A minibinder for the DUF1659 domain-containing protein of Dialister sp. CAG:486

The surface that the binder covered on this target, the DUF1659 domain-containing protein from Dialister sp. CAG:486, consisted of an alanine-rich helix, a neighbouring strand and the loops at either end of the helix. All structures and binding effects described here were inferred by computation, and none was measured.

Target sequence: MAIQNKLVDMKLQIRVEDTSTGETKVKNLNFTRIKCAATNDELYAAANAIAALQSRPLSGIRTVATGDLADAG

Starting binder, 73 residues: EESLFSKSSSAEAALAAFFLAELEDSKASEEDQKIFEAIFDSDPSEFKSELKKAFKKGEINKKKKNELVKKVR

This is the structural model for those sequences.
């Protein structure tokens, strides 16, 4: 009997520093529908590619995963 | 015969070229599209919508855009 965490959704959040209001604030650029099989190297490359196209400094890269717990039998 | 994902710096450039093509409503190369499809489940139209939403107004770094176009060429 083995309980597995089966990933069913993945999101990529690219965090940037936004100073358009006169204060430095962190904004999340949200990208849904990421393949759960995507590796950290691939996600990191994707996030850096997106960050390079925009002028706000990159503050962080975050993944958000949703998993179902199930008995794999 | 190296995997496209074993070259992370090369993958970053390909992804940036793909994202730029989507932002410019132009055609991305087949090679760049394959790299995108390895990471994202969304089709190009859905991803383009998310990308444009994240890059509202003139948030695109035009200098980086021009640089990436030169490198892809």
């Amino acid at each position: 009997m083995a309980i597995q965490n089966k990933l069913v959704d993945m999101k990529l959040q690219i965090r940037v520093e936004d100073t358009s209001t006169g204060e430095t604030k962190v904004k999340n650029l949200n990208f849904t529908r990421i393949k759960c099989a995507a590796t950290n190297d691939e996600l990191y490359a994707a996030a850096n590619a997106i960050a390079a196209l925009q002028s706000r400094p990159l503050s962080g890269i975050r993944t958000v995963a949703t998993g179902d717990l199930a008995d794999a039998g | 015969e190296e995997s496209l994902f074993s070259k992370s710096s090369s993958a970053e450039a390909a992804l940036a070229a793909f994202f730029l093509a989507e932002l410019e409503d132009s055609k991305a190369s087949e090679e760049d599209q394959k790299i995108f499809e390895a990471i994202f489940d969304s089709d190009p139209s859905e991803f383009k919508s998310e990308l444009k939403k994240a890059f509202k107004k003139g948030e695109i770094n035009k200098k980086k855009k021009n640089e990436l176009v030169k490198k892809v060429r």

In the starting model, the binder's first helix lay against the target helix through Glu12, Leu15, Ala16 and Phe19. Binder Ile39 and Asp41 paired their backbones with target Lys35 and Arg33, while the third helix covered target Phe31. Each variant was made from the working design, the best sequence up to that point, and compared with it. Substitutions always refer to the binder.

Consider E50Q+K64R, which raised the predicted affinity and became the working design. Like the glutamate before it, binder Gln50 lay against target Phe31 and hydrogen-bonded to Thr32, including its backbone. Binder Arg64, in the fourth helix, touched target Ala52 as the lysine had. A neutral amide may be easier than a charge to bury beside a phenyl ring, but the contacts changed too little to explain the gain or assign it to either substitution.

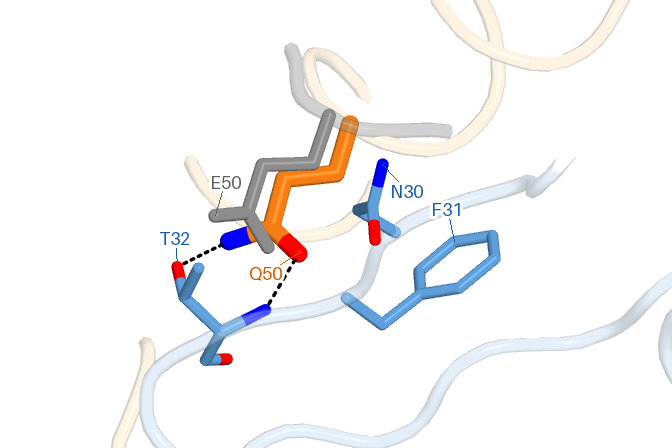
E50Q beside target Asn30, Phe31 and Thr32, with the old side chain gray, the new one orange and target residues blue. Each close-up shows one of several predicted models, with close polar atoms joined by dashes; the discussion ignores those that don't recur across predictions.

For L15N+L51F+F55H, the prediction was much weaker binding, and the variant was dropped. It could not be placed reliably on the target, so only the old contacts offered clues. Binder Leu15 had covered target Ala45 and Ala46, Leu51 had met target Phe31 and Ile50, and Phe55 had reached target Leu29, Ile50, Leu53 and Gln54. Two polar replacements and a bulkier one plausibly disrupted this largely hydrophobic patch.

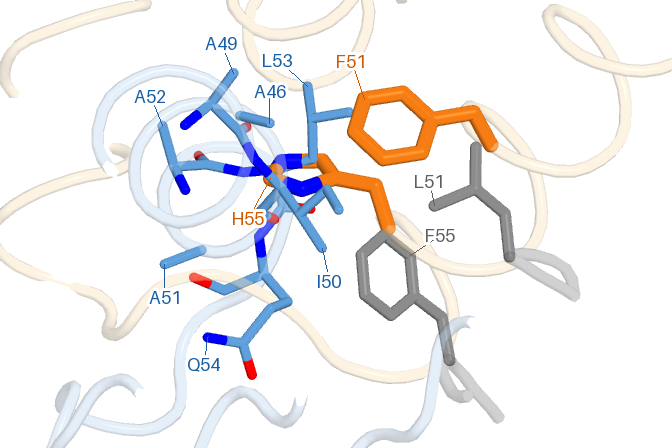
F55H and L51F, overlaid on the earlier design's pose, near target Ile50, Leu53 and Gln54.

Once I39K+D41Y was in the sequence, predicted affinity was far lower, with no dependable bound arrangement. Binder Ile39, in the second helix, had rested on target Glu42 and Ala46, and loop residue Asp41 against target Arg33 and Lys35. Both had also made backbone hydrogen bonds. Such bonds require a close approach, which larger side chains may have hindered, and tyrosine removed a negative charge beside two basic residues.

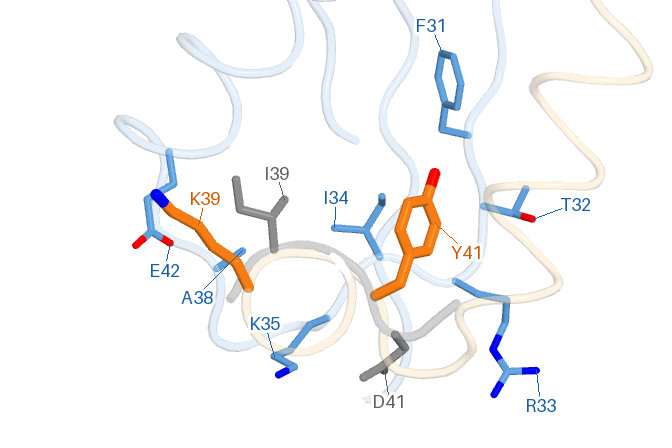
I39K and D41Y near target Arg33, Ile34, Lys35 and Glu42.

Following S8Q+E46D, the binder was expected to bind about as strongly as before, and neither substitution was kept. Binder Gln8, in the first helix, lay against target Tyr44 and Ala45, which serine had only grazed. Binder Asp46, in the third, preserved the glutamate's salt bridge to target Arg33. The extra contact at the rim brought no evident benefit.

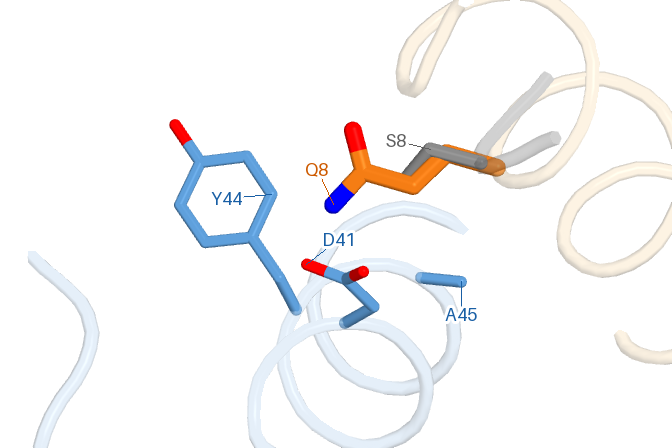
S8Q beside target Asp41, Tyr44 and Ala45.

Modelling L15N+A38E+A54I+I60Y suggested much poorer binding, and no trustworthy complex emerged. Binder Leu15 again gave up its nonpolar cover of the target helix. Binder Ala54 had sat against target Leu29 and Phe31, where isoleucine may have been too large, and Ala38 had been near target Glu42, which could repel a glutamate. Binder Ile60 had only brushed target Leu53. Any of these changes could have contributed.

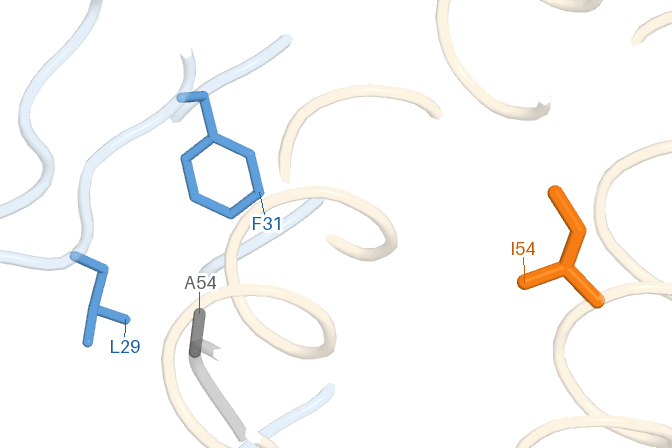
A54I, overlaid on the earlier design's pose, beside target Leu29 and Phe31.

A16M raised the computed affinity and was carried forward. Binder Ala16, in the first helix, had scarcely reached target Ala49 and Leu53, whereas methionine settled against Ala49 and Ala52. Binder Leu51 and Leu68 also gained contact with target Leu53. This substitution came alone, so the credit was its own. Alanines leave open space above a helix, and a long, flexible side chain probably filled it.

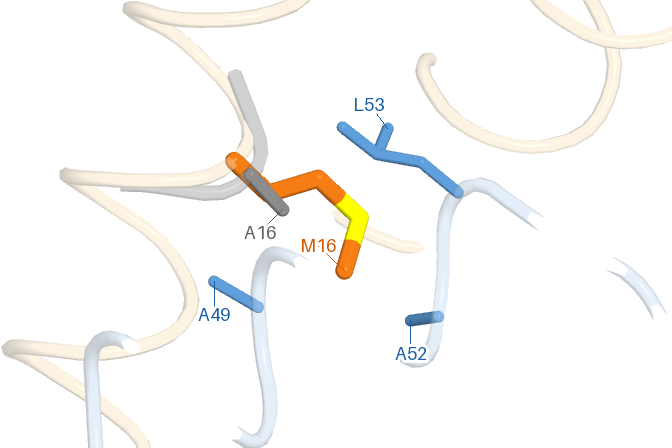
A16M beside target Ala49, Ala52 and Leu53.

With F55M+E59L, the prediction was sharply reduced binding, and the binder's placement became uncertain. Binder Phe55 had lain against target Ile50, Leu53 and Gln54, and methionine may have been a poor stand-in for its broad, rigid ring. Loop residue Glu59 had hydrogen-bonded to target Ser55, which a leucine side chain cannot do.

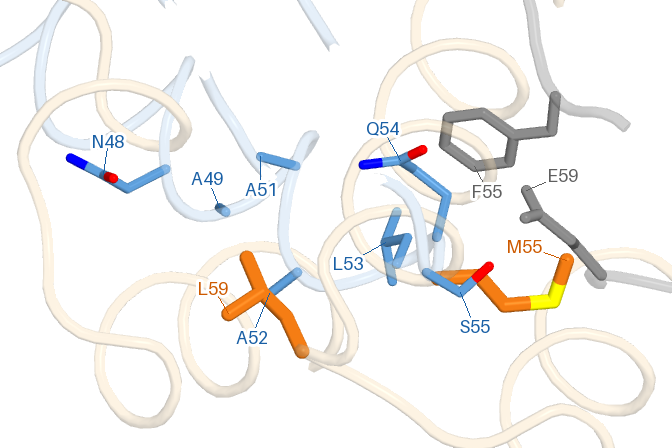
F55M and E59L, overlaid on the earlier design's pose, near target Leu53, Gln54 and Ser55.

Once A11I+F47V+Q50L was introduced, expected affinity fell steeply and no convincing complex remained. Binder Ala11 had been at the fringe, near target Ala45, and Phe47 had touched target Phe31 and Ile50. The clearest chemical loss was at binder Gln50, since leucine could not reproduce its hydrogen bonds to target Thr32, though that change was not tested alone.

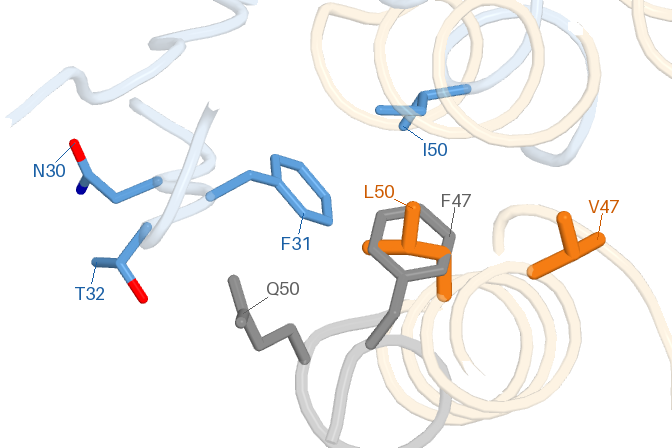
Q50L and F47V, overlaid on the earlier design's pose, near target Phe31, Thr32 and Ile50.

Following L15W+I39H+A54I+E59N, the binder was predicted to bind far more weakly. Its position was unresolved, but crowding was a reasonable guess. Binder Leu15 and Ile39 had both met target Ala46, and Ala54 had been close to target Phe31, and all three became bulkier. Asparagine also shortened and neutralised the side chain at binder position 59, which had bonded to target Ser55.

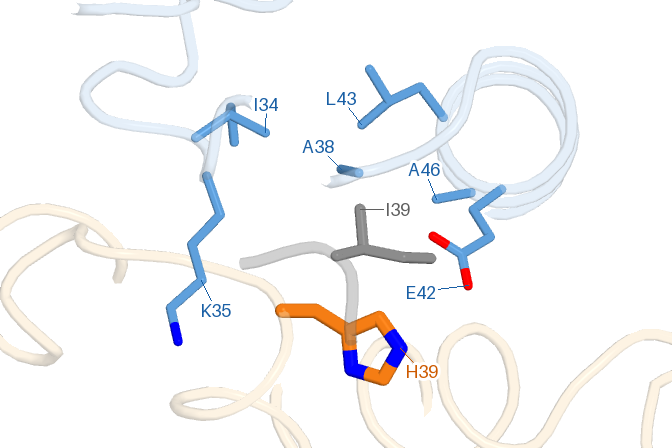
I39H near target Ile34, Lys35, Glu42 and Ala46.

Modelling E12Y+I39F+L51S+R64M pointed to much poorer binding, without a credible docked structure. Aromatic rings replaced binder Glu12, which had lain along target Ala45, Asn48 and Ala49, and the closely fitted Ile39. Serine removed binder Leu51's hydrophobic contact with target Phe31, Ile50 and Leu53, and methionine replaced Arg64, which had hydrogen-bonded to the backbone of target Ala52. These effects could not be separated.

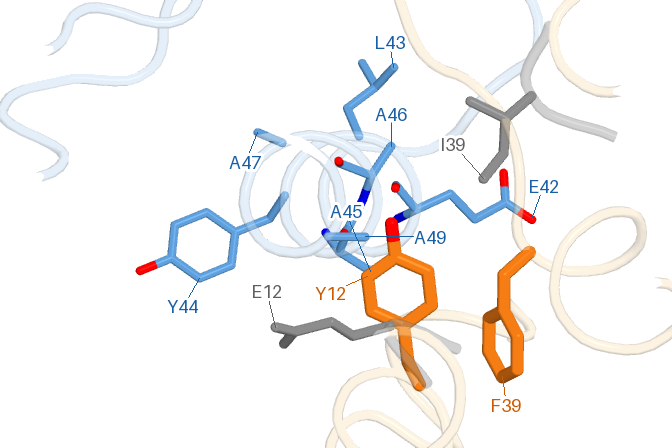
I39F and E12Y, overlaid on the earlier design's pose, near target Glu42, Ala45, Ala46 and Ala49.

Consider M16G+F47L+E59F, which greatly lowered the predicted affinity and left the binding mode undefined. Glycine removed the binder side chain covering target Ala49 and Ala52, and it also tends to destabilise helices. Phenylalanine at binder position 59 could not maintain the side-chain hydrogen bonding to target Ser55. Whether trimming binder Phe47 beside target Phe31 and Ile50 added to the loss was unclear.

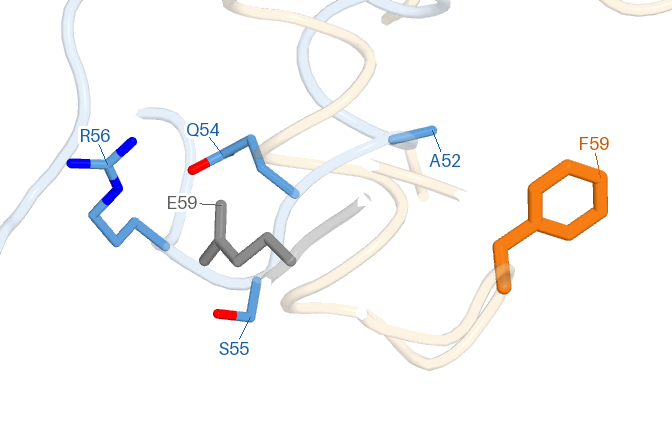
E59F, overlaid on the earlier design's pose, near target Gln54, Ser55 and Arg56.

For I60L+N61S, the prediction was essentially no effect on binding, and the working design stood. Neither of these binder loop positions held a lasting contact with the target, before or after. Some contacts slipped elsewhere, including binder Phe47 with target Ile50, at no apparent cost.

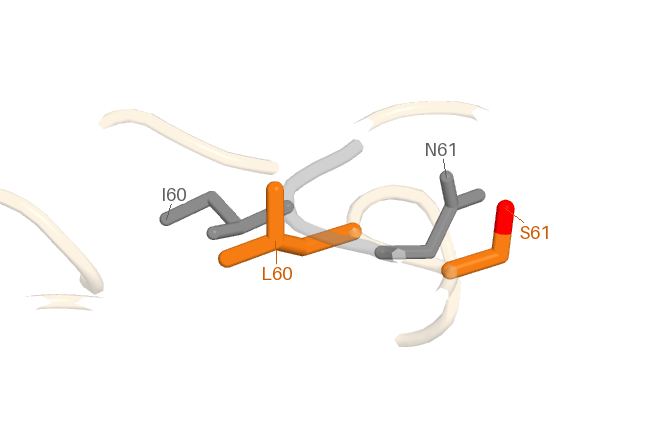
I60L and N61S, with no target residue close enough to be drawn.

Once I39V+E59D+I60L was in the sequence, predicted affinity was higher, and this became the working design. Binder Val39 kept the backbone pairing with target Lys35 and the contact with Glu42, though it no longer reached Ala46. Binder Asp59 exchanged the glutamate's bonds to target Ser55 for contact with Leu29 and a backbone hydrogen bond to Arg56. Binder Leu60 now lay against target Leu53 and Gln54, and Asn61 paired its backbone with that same leucine. I60L had made no such contact in the previous variant, so the shorter acid may have helped the loop settle differently.

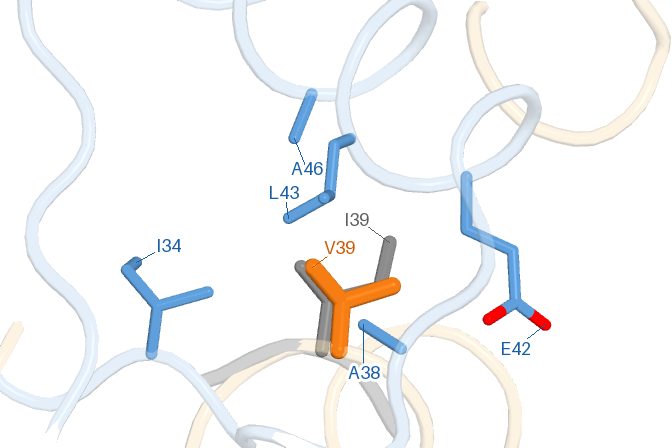
I39V near target Ile34, Glu42 and Ala46.

Following E22A+S26E+I35V+P44A, the binder was expected to bind more strongly, and all four were retained. None of these positions touched the target steadily in either design. Binder Gln50 gained contact with target Thr32, while Ser42 lost a backbone bond to target Arg33, so the contacts did not explain the improvement. An effect on the binder's own fold was possible, as alanine generally favors helices.

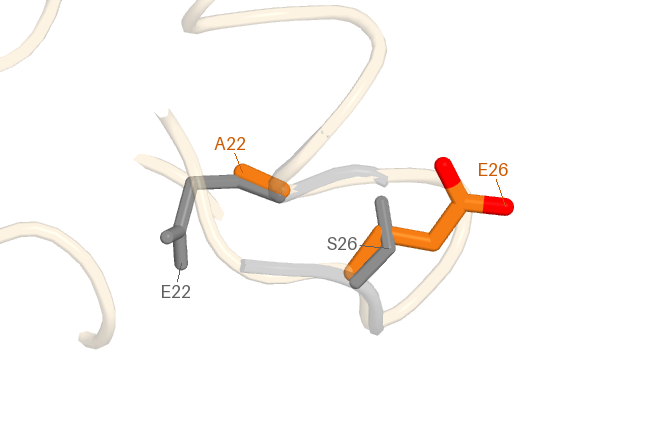
E22A and S26E, with no target residue close enough to be drawn.

Modelling D25K+A28G+N61S suggested poorer binding, and the variant was set aside. Binder loop positions 25 and 28 stayed clear of the target. Binder Ser61 lacked the backbone bond that asparagine had made with target Leu53, and Asp59 lost its hold on target Leu29 and Arg56. New contacts from binder Met16 and Phe19 to target Leu53 apparently did not compensate.

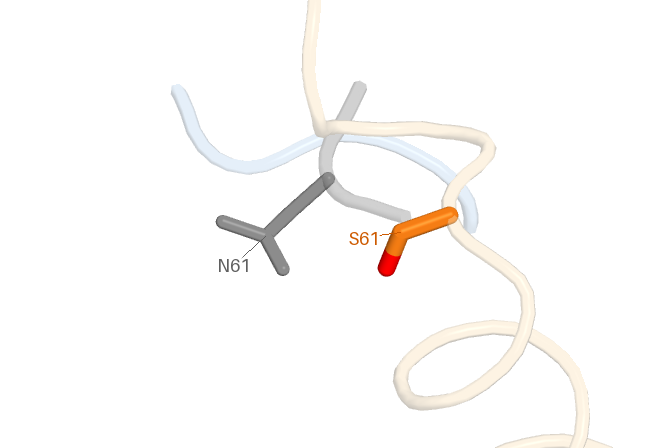
N61S, with the old binder overlaid on the new pose and no target residue close enough to be drawn.

N61S alone neither raised nor lowered the computed affinity appreciably, and it was not adopted. Binder Ser61 kept the backbone bond to target Leu53, which therefore did not require asparagine. The preceding loss probably arose from D25K, A28G or their combination with N61S.

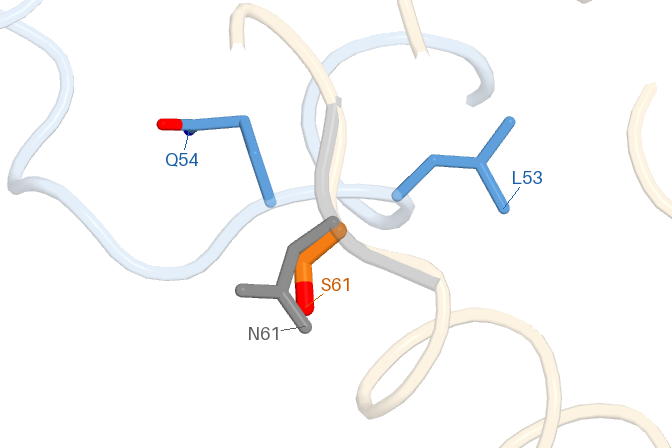
N61S beside target Leu53 and Gln54.

For M16K+E31K+E46D+F47I, the prediction was enhanced binding, and the substitutions were kept. Binder Lys16 touched target Ala49 as methionine had, presumably through its hydrocarbon stem, and Lys31 stayed away from the target. Binder Asp46 retained the salt bridge to target Arg33 and also nestled against it, although E46D had brought no gain when paired with S8Q. Binder Ile47 gave up the phenylalanine's contact with target Ile50, so that ring was dispensable here and may not have been the cause of the earlier losses involving this position. The contacts did not single out a source for the gain.

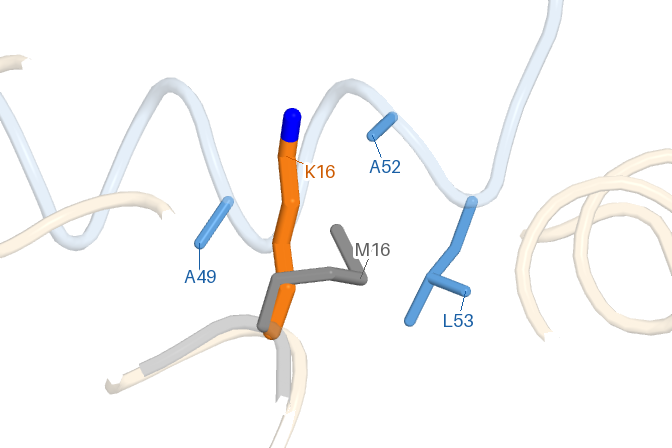
M16K beside target Ala49, Ala52 and Leu53.

That variant was the best design overall, with a confidently modelled interface and predicted binding far better than that of the starting binder.

Final sequence: EESLFSKSSSAEAALKAFFLAALEDEKASEKDQKVFEAVFDSDASDIKSQLKKAFKKGDLNKKRKNELVKKVR

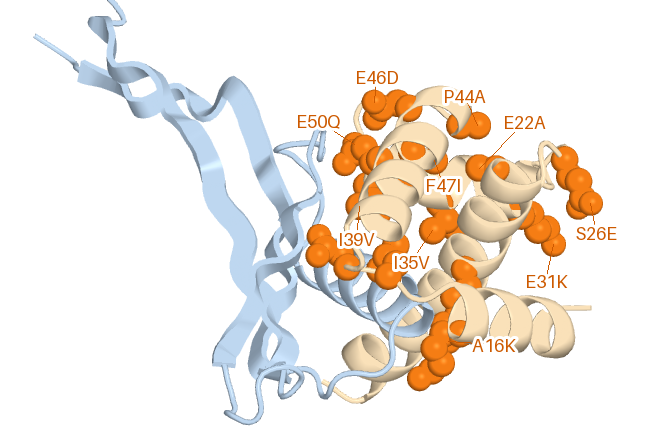
The whole final complex, with the target pale blue, the binder pale orange and side chains that differ from the start as orange spheres.

Taken together, the predictions favored nonpolar cover for the target helix, from Ala45 to Leu53. Binder Leu15, Phe19, Phe55 and Leu60 supplied much of it, alongside Glu12 and Arg64, and position 16 did well with a long, flexible methionine or lysine. Near target Phe31, they favored keeping Leu51 and a small Ala54.

At the edges, the predictions favored polar contacts and compact side chains. Binder Val39 and Asp41 paired with the backbone of target Lys35 and Arg33, an acid at position 46 met target Arg33, and Gln50 hydrogen-bonded to target Thr32. An acid also suited binder position 59, in a loop whose backbone bonded to target Leu53 and Arg56.

The changes to avoid, by these predictions, were large side chains at binder positions 39, 41 and 54, replacement of Leu15, Leu51 or Phe55, glycine at 16, and hydrophobic residues at 50 or 59. Each was tried only alongside other substitutions, so these warnings applied more firmly to the combinations than to any single change.